The target is a protein from the flatworm Macrostomum lignano that contains a fatty acid-binding protein (FABP) domain. The site combines a helical stretch with nearby loops and a strand, offering both hydrophobic and polar side chains. The binder is a 74-residue minibinder that faces it with helices 1 and 3.

Target sequence: MTENSALFGTWEGYKSENIEAVMEKAGASFLVKKVSSNANPTMTISKVDNKVIRIASKMLAFSVEQELELGGIRRFKPPQGDEQDCTAEWRDGKLLVFAGKPGADVRGPDGIVQTREVLDNGEMLLTMQAGDTVGHRWFKRK

Starting binder: GDDEMALRFKTLLERIAELSEGGLDVDEAIEELAKFVNEIDEEDPEIAEEMDSWVKVTFKKNGLSASEFFALRR

In silico complex, binder last:
Amino acid sequence: MTENSALFGTWEGYKSENIEAVMEKAGASFLVKKVSSNANPTMTISKVDNKVIRIASKMLAFSVEQELELGGIRRFKPPQGDEQDCTAEWRDGKLLVFAGKPGADVRGPDGIVQTREVLDNGEMLLTMQAGDTVGHRWFKRK
Amino acid sequence: GDDEMALRFKTLLERIAELSEGGLDVDEAIEELAKFVNEIDEEDPEIAEEMDSWVKVTFKKNGLSASEFFALRR
């Protein structure tokens, strides 16, 4: 469970793969699915304290800010979606975020997993997984 | 197609947010957005309803009243 401070900072998305399929599997609405798959977000990742990570995302006309507790559960309501229970952890220098329906096992098979890692070239890769469906976003440090 | 429609909706919303941030008049952009959403409503009311929800959220986040937009919606 090793923190990677290289993930902290502001990241500008420039390329995405299979996001529409992941959003469909996750039950996203028509516009959420289409907007998400046709845009590249900017993300700011910061450490609030030893237990809390903040991720602020801006995509088009939407900005979303989330605070995640390492090893704990926090409930979150996205502006265009249902409530979720979320937890985060460090794993081999990668930040993993697990999300599920309120009260459900966030690590269970119906949950969504987002993995953020810094690649050898200094870019950030976000891997999003819903069941067997996997999508990716690539970011450059801003 | 559906991708083109979503991108145009995105662009119209972003224009309003940009004008608002710059302290500029947004009325013409609101009229254009309402006209577009009305056109979508003729073919797919469910998508237009979702667009209405996005407009409400976006306007609130930018300190704008959505009342003019909804007055122009049919």

Structures and changes in binding all come from computer predictions, not measurements. Each variant is compared with the current lead, initially the starting binder. Replacements are always in the binder, and their contact partners are target residues.

## Variant 1: D3N, K10R, L13F

In helix 1, D3 forms a salt bridge with target K34 and a hydrogen bond to N38, near the like-charged E20. K10 rests on target L60, and L13 grazes A61. With these replacements, the binder is predicted to grip far worse. No reliable pose emerges, so lost charge and added bulk are both possible causes.

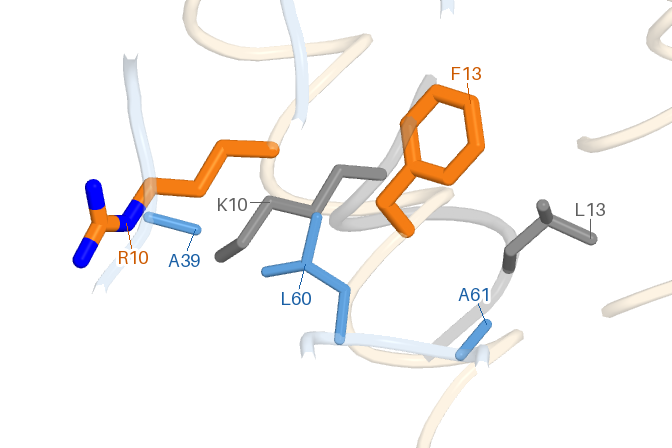
K10R and L13F overlaid on the earlier pose near target A39, L60 and A61, with old side chains gray, new ones orange and target residues blue. Each close-up shows one of several predicted models, with close polar atoms joined by dashes; only those that persist from model to model count as bonds in the text.

## Variant 2: A6W, S53L

A6 lies against target K34, while S53 in helix 3 skims Q80. The pair is predicted to destabilize the complex severely. The binder has no dependable placement; tryptophan may not fit in alanine's space, though S53L could also contribute.

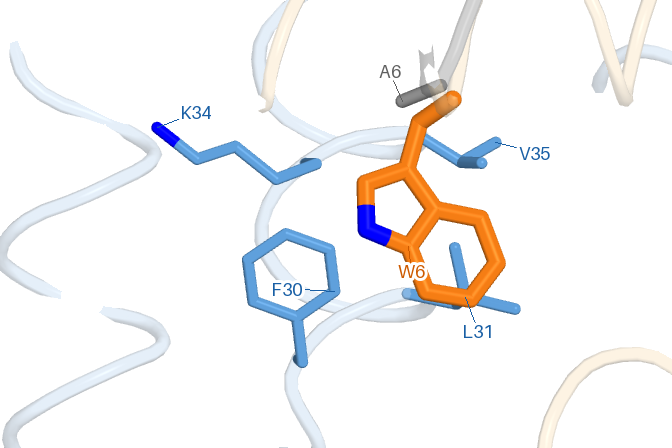
A6W overlaid on the earlier pose near target F30, L31, K34 and V35.

## Variant 3: M5I, K10I, E50Q

M5 touches target F30, and K10 touches L60. E50, in helix 3, lies against target L31 and hydrogen-bonds to its backbone and to S29. When these replacements enter the current lead, predicted binding declines. I10 adds target V35, but I5 loses F30, and Q50 trades S29 for the F30 backbone. Either loss might outweigh the gains.

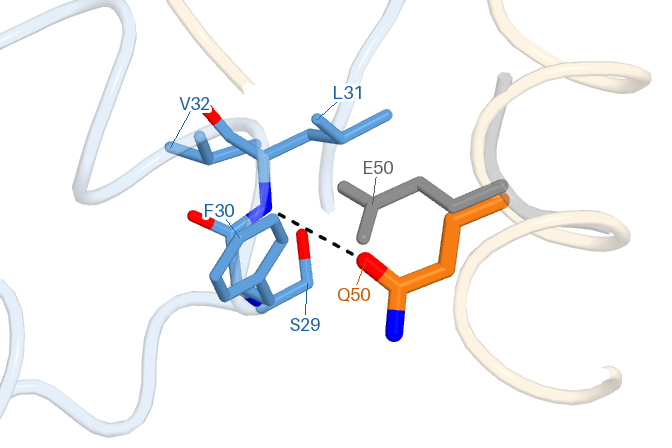
E50Q beside target S29, F30, L31 and V32.

## Variant 4: K10Q, E14Q, K61V

K10 and E14 both meet target L60, and K61 hydrogen-bonds to the S63 backbone. When this set is modeled, the complex is essentially unaffected. Q10 adds target V35 and Q14 bonds to the A61 backbone, while V61 has no lasting contact. Gains and losses may cancel.

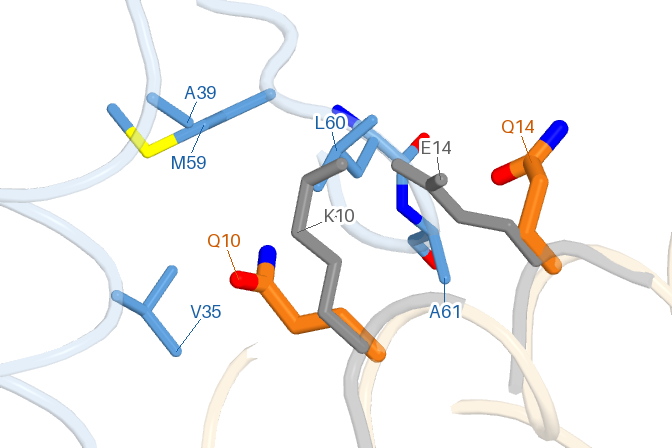
K10Q and E14Q near target V35, L60 and A61.

## Variant 5: E50S, M51Y, W54R

E50 bonds to target S29 and the L31 backbone, M51 touches L31, and W54 spans L31, V32, V35, F62 and Q80. With this trio, the binder's predicted grip is much weaker. No trustworthy pose remains. Putting a charge into a largely hydrophobic patch is a plausible cause, as is shortening E50.

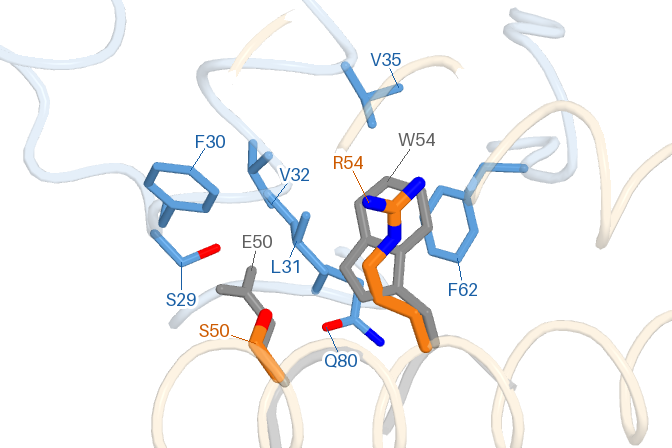
W54R and E50S overlaid on the earlier pose near target S29, L31, V32, V35 and F62.

## Variant 6: D3T, T58Y

D3 engages target K34 and N38, while T58 in helix 3 brushes A61 and F62. These replacements leave the predicted complex about as stable. T3 only grazes its partners, and Y58 settles against target A61. The salt bridge may be worth little, perhaps because target E20 also repels the aspartate.

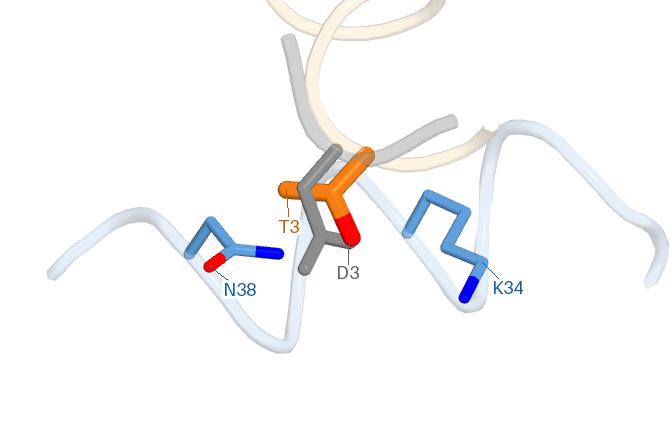
D3T beside target K34 and N38.

## Variant 7: T11R, E21N

Neither T11 nor E21, both in helix 1, has a lasting target contact. When both replacements are introduced, predicted binding improves, and this becomes the current lead. The new residues make no persistent contacts either. Elsewhere, binder W54 gains target L60, K61 trades the S63 backbone for F62, N62 bonds to the A61 backbone, and E14 loses L60. The contacts offer no clear explanation.

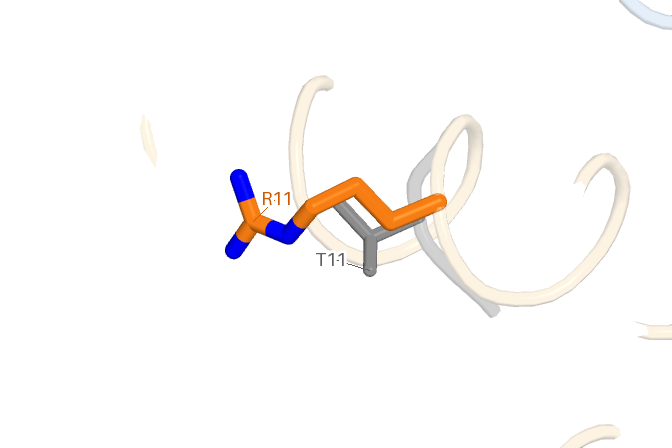
T11R, with no target residue close enough to draw.

## Variant 8: K10A

K10 lies against target L60. When alanine is modeled here, the complex is stabilized, and K10A is carried forward. A10 touches both target V35 and L60. Binder F9 gains target F62, L13 gains A61, and E14 forms a salt bridge with K58, although W54 and K61 lose some packing.

Removing a long, charged side chain probably lets helix 1 settle against this hydrophobic surface. Isoleucine and glutamine also reached V35, so small size may matter more than that contact.

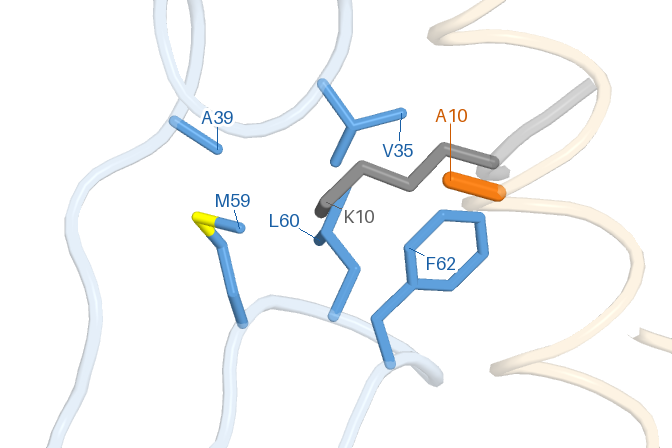
K10A among target V35, A39, L60 and F62.

## Variant 9: I47F

I47, in helix 3, rests against target F30. With I47F, the binder is expected to grip far worse. F47 reaches both target F30 and L31, but binder M5 loses F30, M51 loses L31, and E14 loses its bond to the A61 backbone. The ring seems to displace its neighbors, so an added contact can still be costly.

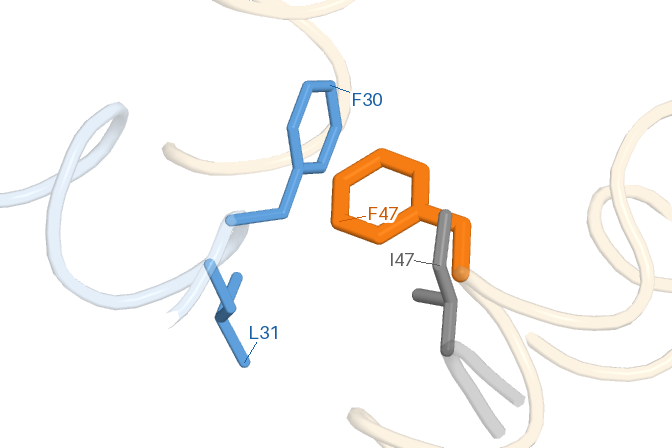
I47F beside target F30 and L31.

## Variant 10: D3T, L7M, E14Q

D3 pairs with target K34, and both D3 and L7 touch N38. E14 contacts target L60 and A61 and forms a salt bridge with K58. The set leaves predicted stability roughly unchanged. Both salt bridges disappear and A10 loses target L60, while T3 keeps N38 and M7 adds V35. Methionine's reach may offset the losses.

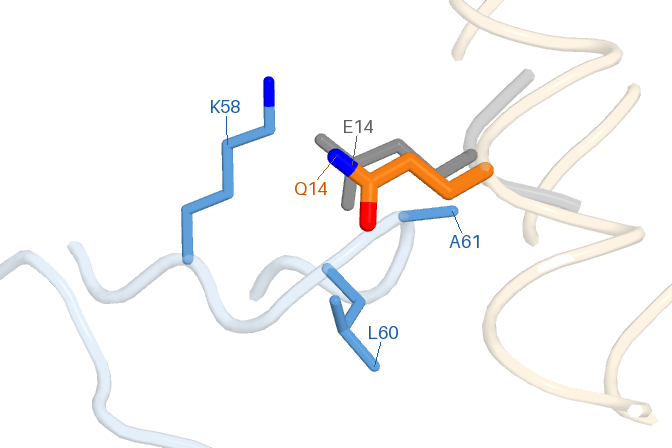
E14Q near target K58, L60 and A61.

## Variant 11: L7M, E14Q

L7 touches target N38, while E14 meets K58, L60 and the A61 backbone. When just this pair is introduced, predicted binding holds steady. M7 again reaches target V35, and Q14 keeps the backbone bond without the salt bridge. The similar results with and without D3T suggest that aspartate is dispensable at position 3.

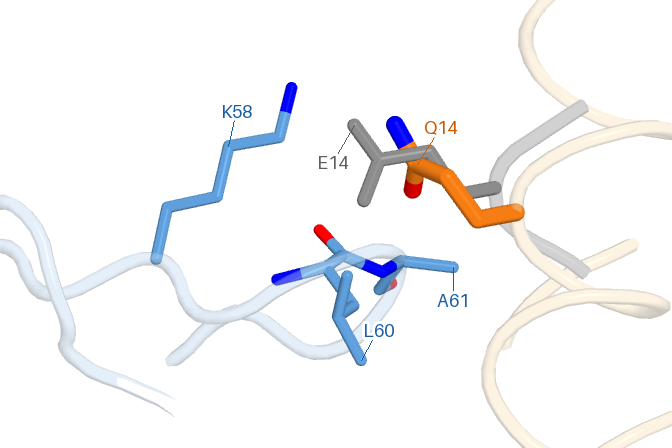
E14Q beside target K58, L60 and A61.

## Variant 12: E50R

E50 hydrogen-bonds to target S29 and the L31 backbone. When E50R is modeled, the complex is strongly destabilized. R50 only skims those residues, and binder F9, E14 and W54 each lose a contact. Glutamate can accept hydrogen bonds from a serine hydroxyl and from backbone NH groups at the start of a helix. Arginine, a positively charged donor, probably cannot fill that role.

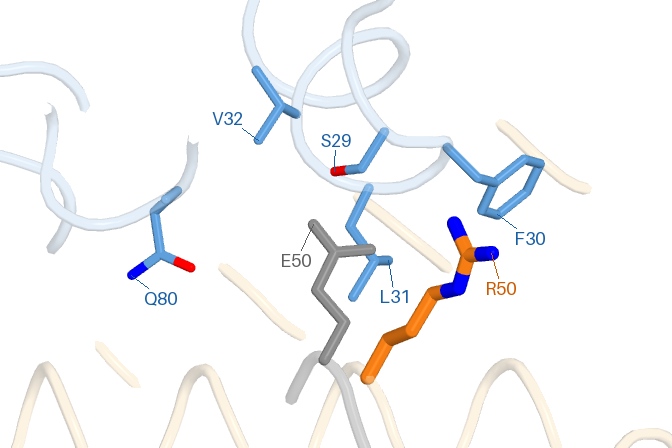
E50R near target S29, F30, L31 and V32.

## Variant 13: L7F, L13M

L7 sits against target N38, and L13 against A61. With these replacements, the predicted grip is far weaker. F7 adds target L60 and M13 moves to F62, while A10 shifts from L60 to F62 and E14 loses its salt bridge and backbone bond. Helix 1 appears to be pushed out of place, by either replacement or both.

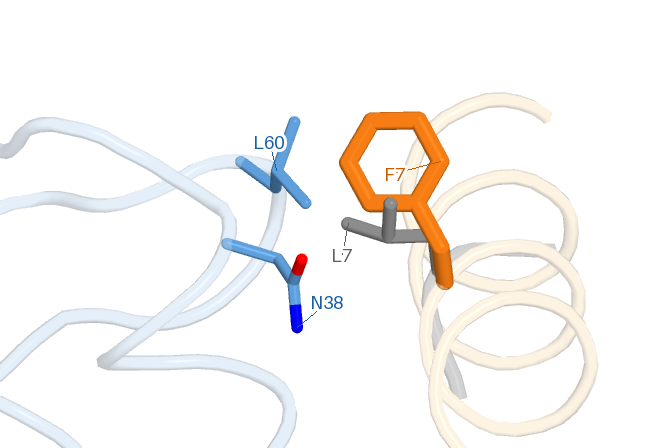
L7F beside target N38 and L60.

## Variant 14: D3Y, F9Y, K61R

D3 meets target K34 and N38, F9 lies against L31 and F62, and K61 bonds to S63. The combination is predicted to destabilize the complex greatly. No credible pose results. Burying the Y9 hydroxyl among hydrophobic residues could be costly, but the other replacements remain suspects.

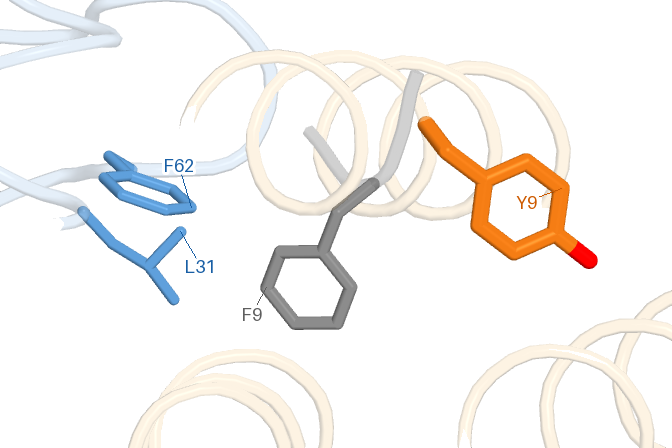
F9Y overlaid on the earlier pose near target L31 and F62.

## Variant 15: D3G, L13A

D3 contacts target K34 and N38, and L13 contacts A61. When both are shortened, predicted binding declines. G3 and A13 hardly reach their partners, F9 loses target F62, and E14 loses its polar contacts. Since threonine is tolerated at position 3, lost leucine packing or glycine's tendency to loosen helices seems likelier than lost charge.

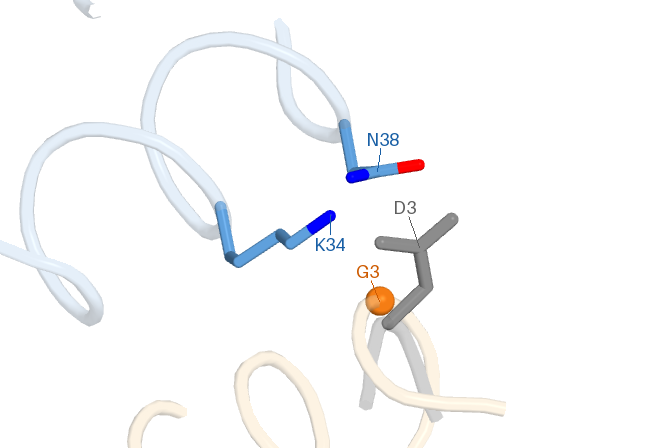
D3G near target K34 and N38.

## Variant 16: E50Y, T58F

E50 bonds to target S29 and the L31 backbone, while T58 grazes A61. When the pair is modeled, the complex is much less stable. Y50 still bonds to target S29 but loses the backbone bond, and F58 lies against A61. Tyrosine was tolerated at position 58 earlier, which points tentatively to E50Y.

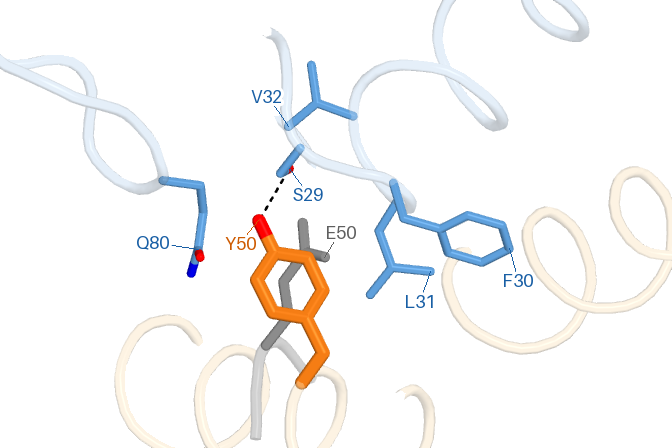
E50Y beside target S29, F30, L31 and V32.

## Variant 17: R11A, W54F

R11 brushes target L60, and W54 covers L31, V32, F62, P79 and Q80. With this pair, the binder is predicted to grip worse. A11 has no lasting contact, and F54 keeps every partner except P79. The smaller ring may fill the patch less well, although removing R11 could undo an earlier gain.

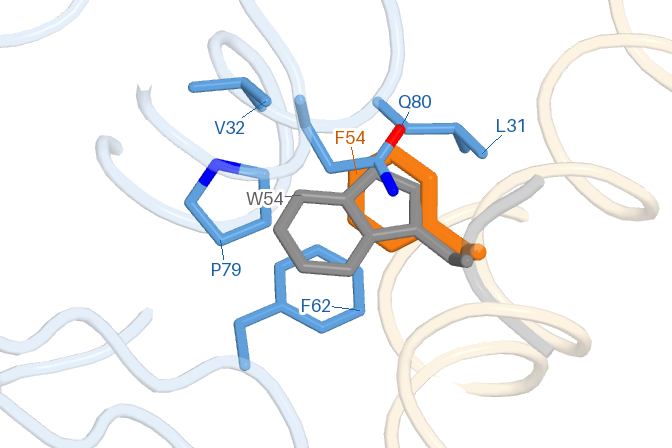
W54F among target L31, V32, F62, P79 and Q80.

## Variant 18: L7M, V57I, T58K

L7 touches target N38. In helix 3, V57 skims target P79 and Q80, and T58 skims A61. These replacements are predicted to stabilize the complex, and all join the current lead. M7 adds target V35, I57 fits against P79 and Q80, and binder K58 lies against A61. W54 gains target V35 and A61, though F9 and E14 lose contacts.

Slightly longer side chains probably close gaps at the rim. L7M gave no gain in earlier combinations, hinting at the helix 3 replacements, but none is isolated.

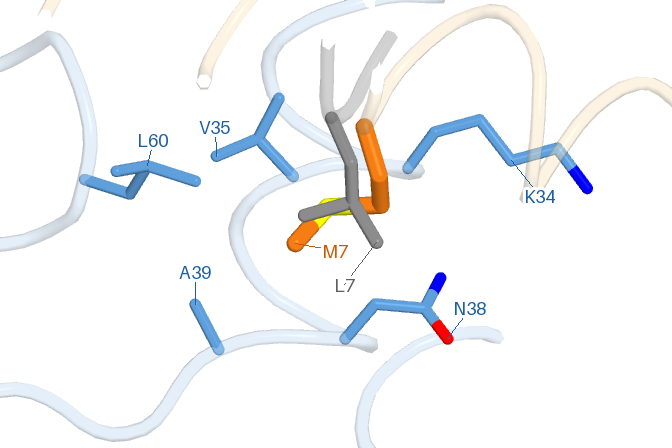
L7M near target K34, V35, N38 and L60.

## Variant 19: D3L, L13Y, I57L

D3 engages target K34 and N38, L13 touches A61, and I57 meets P79 and Q80. When these replacements are introduced, predicted binding declines sharply. L3 keeps only N38, Y13 stays on A61, and L57 draws back from the loop. M7 also loses target V35, and E14 its backbone bond. Poorer shape matching is plausible at any replaced position.

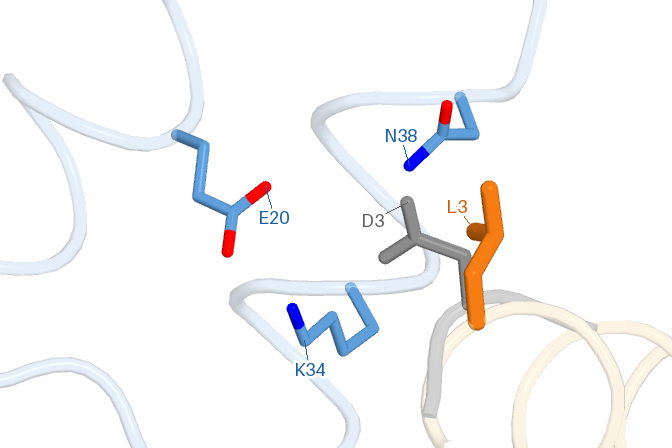
D3L near target E20, K34 and N38.

## What this target wants

The best design is variant 18, carrying L7M, K10A, T11R, E21N, V57I and T58K. It is predicted to bind far better than the start, with a confidently modeled interface.

Final binder: GDDEMAMRFARLLERIAELSNGGLDVDEAIEELAKFVNEIDEEDPEIAEEMDSWVKIKFKKNGLSASEFFALRR

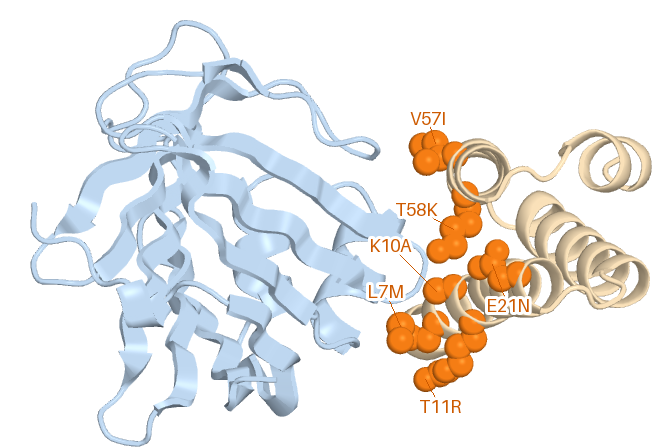
The final complex, with the target pale blue, the binder pale orange and side chains that differ from the start as orange spheres.

The predictions favor a hydrophobic center, with binder W54 spread over target L31, V32, V35 and F62, supported by M5, F9, I47 and M51 around target F30 and L31. Beside it, they favor glutamate at position 50, bonding to target S29 and the L31 backbone.

In helix 1, they favor alanine at position 10 against target V35 and L60. Less certainly, they favor keeping A6 and L13, and having M7, I57 and K58 fill the binder's rim. Position 3 tolerates threonine and position 14 glutamine, so their salt bridges appear optional.

The clearest things to avoid are arginine at position 50 and phenylalanine at 47, each predicted to be very costly alone. Aromatic replacements at 6, 7, 9 and 13 also appear only in much poorer variants, though always alongside other changes.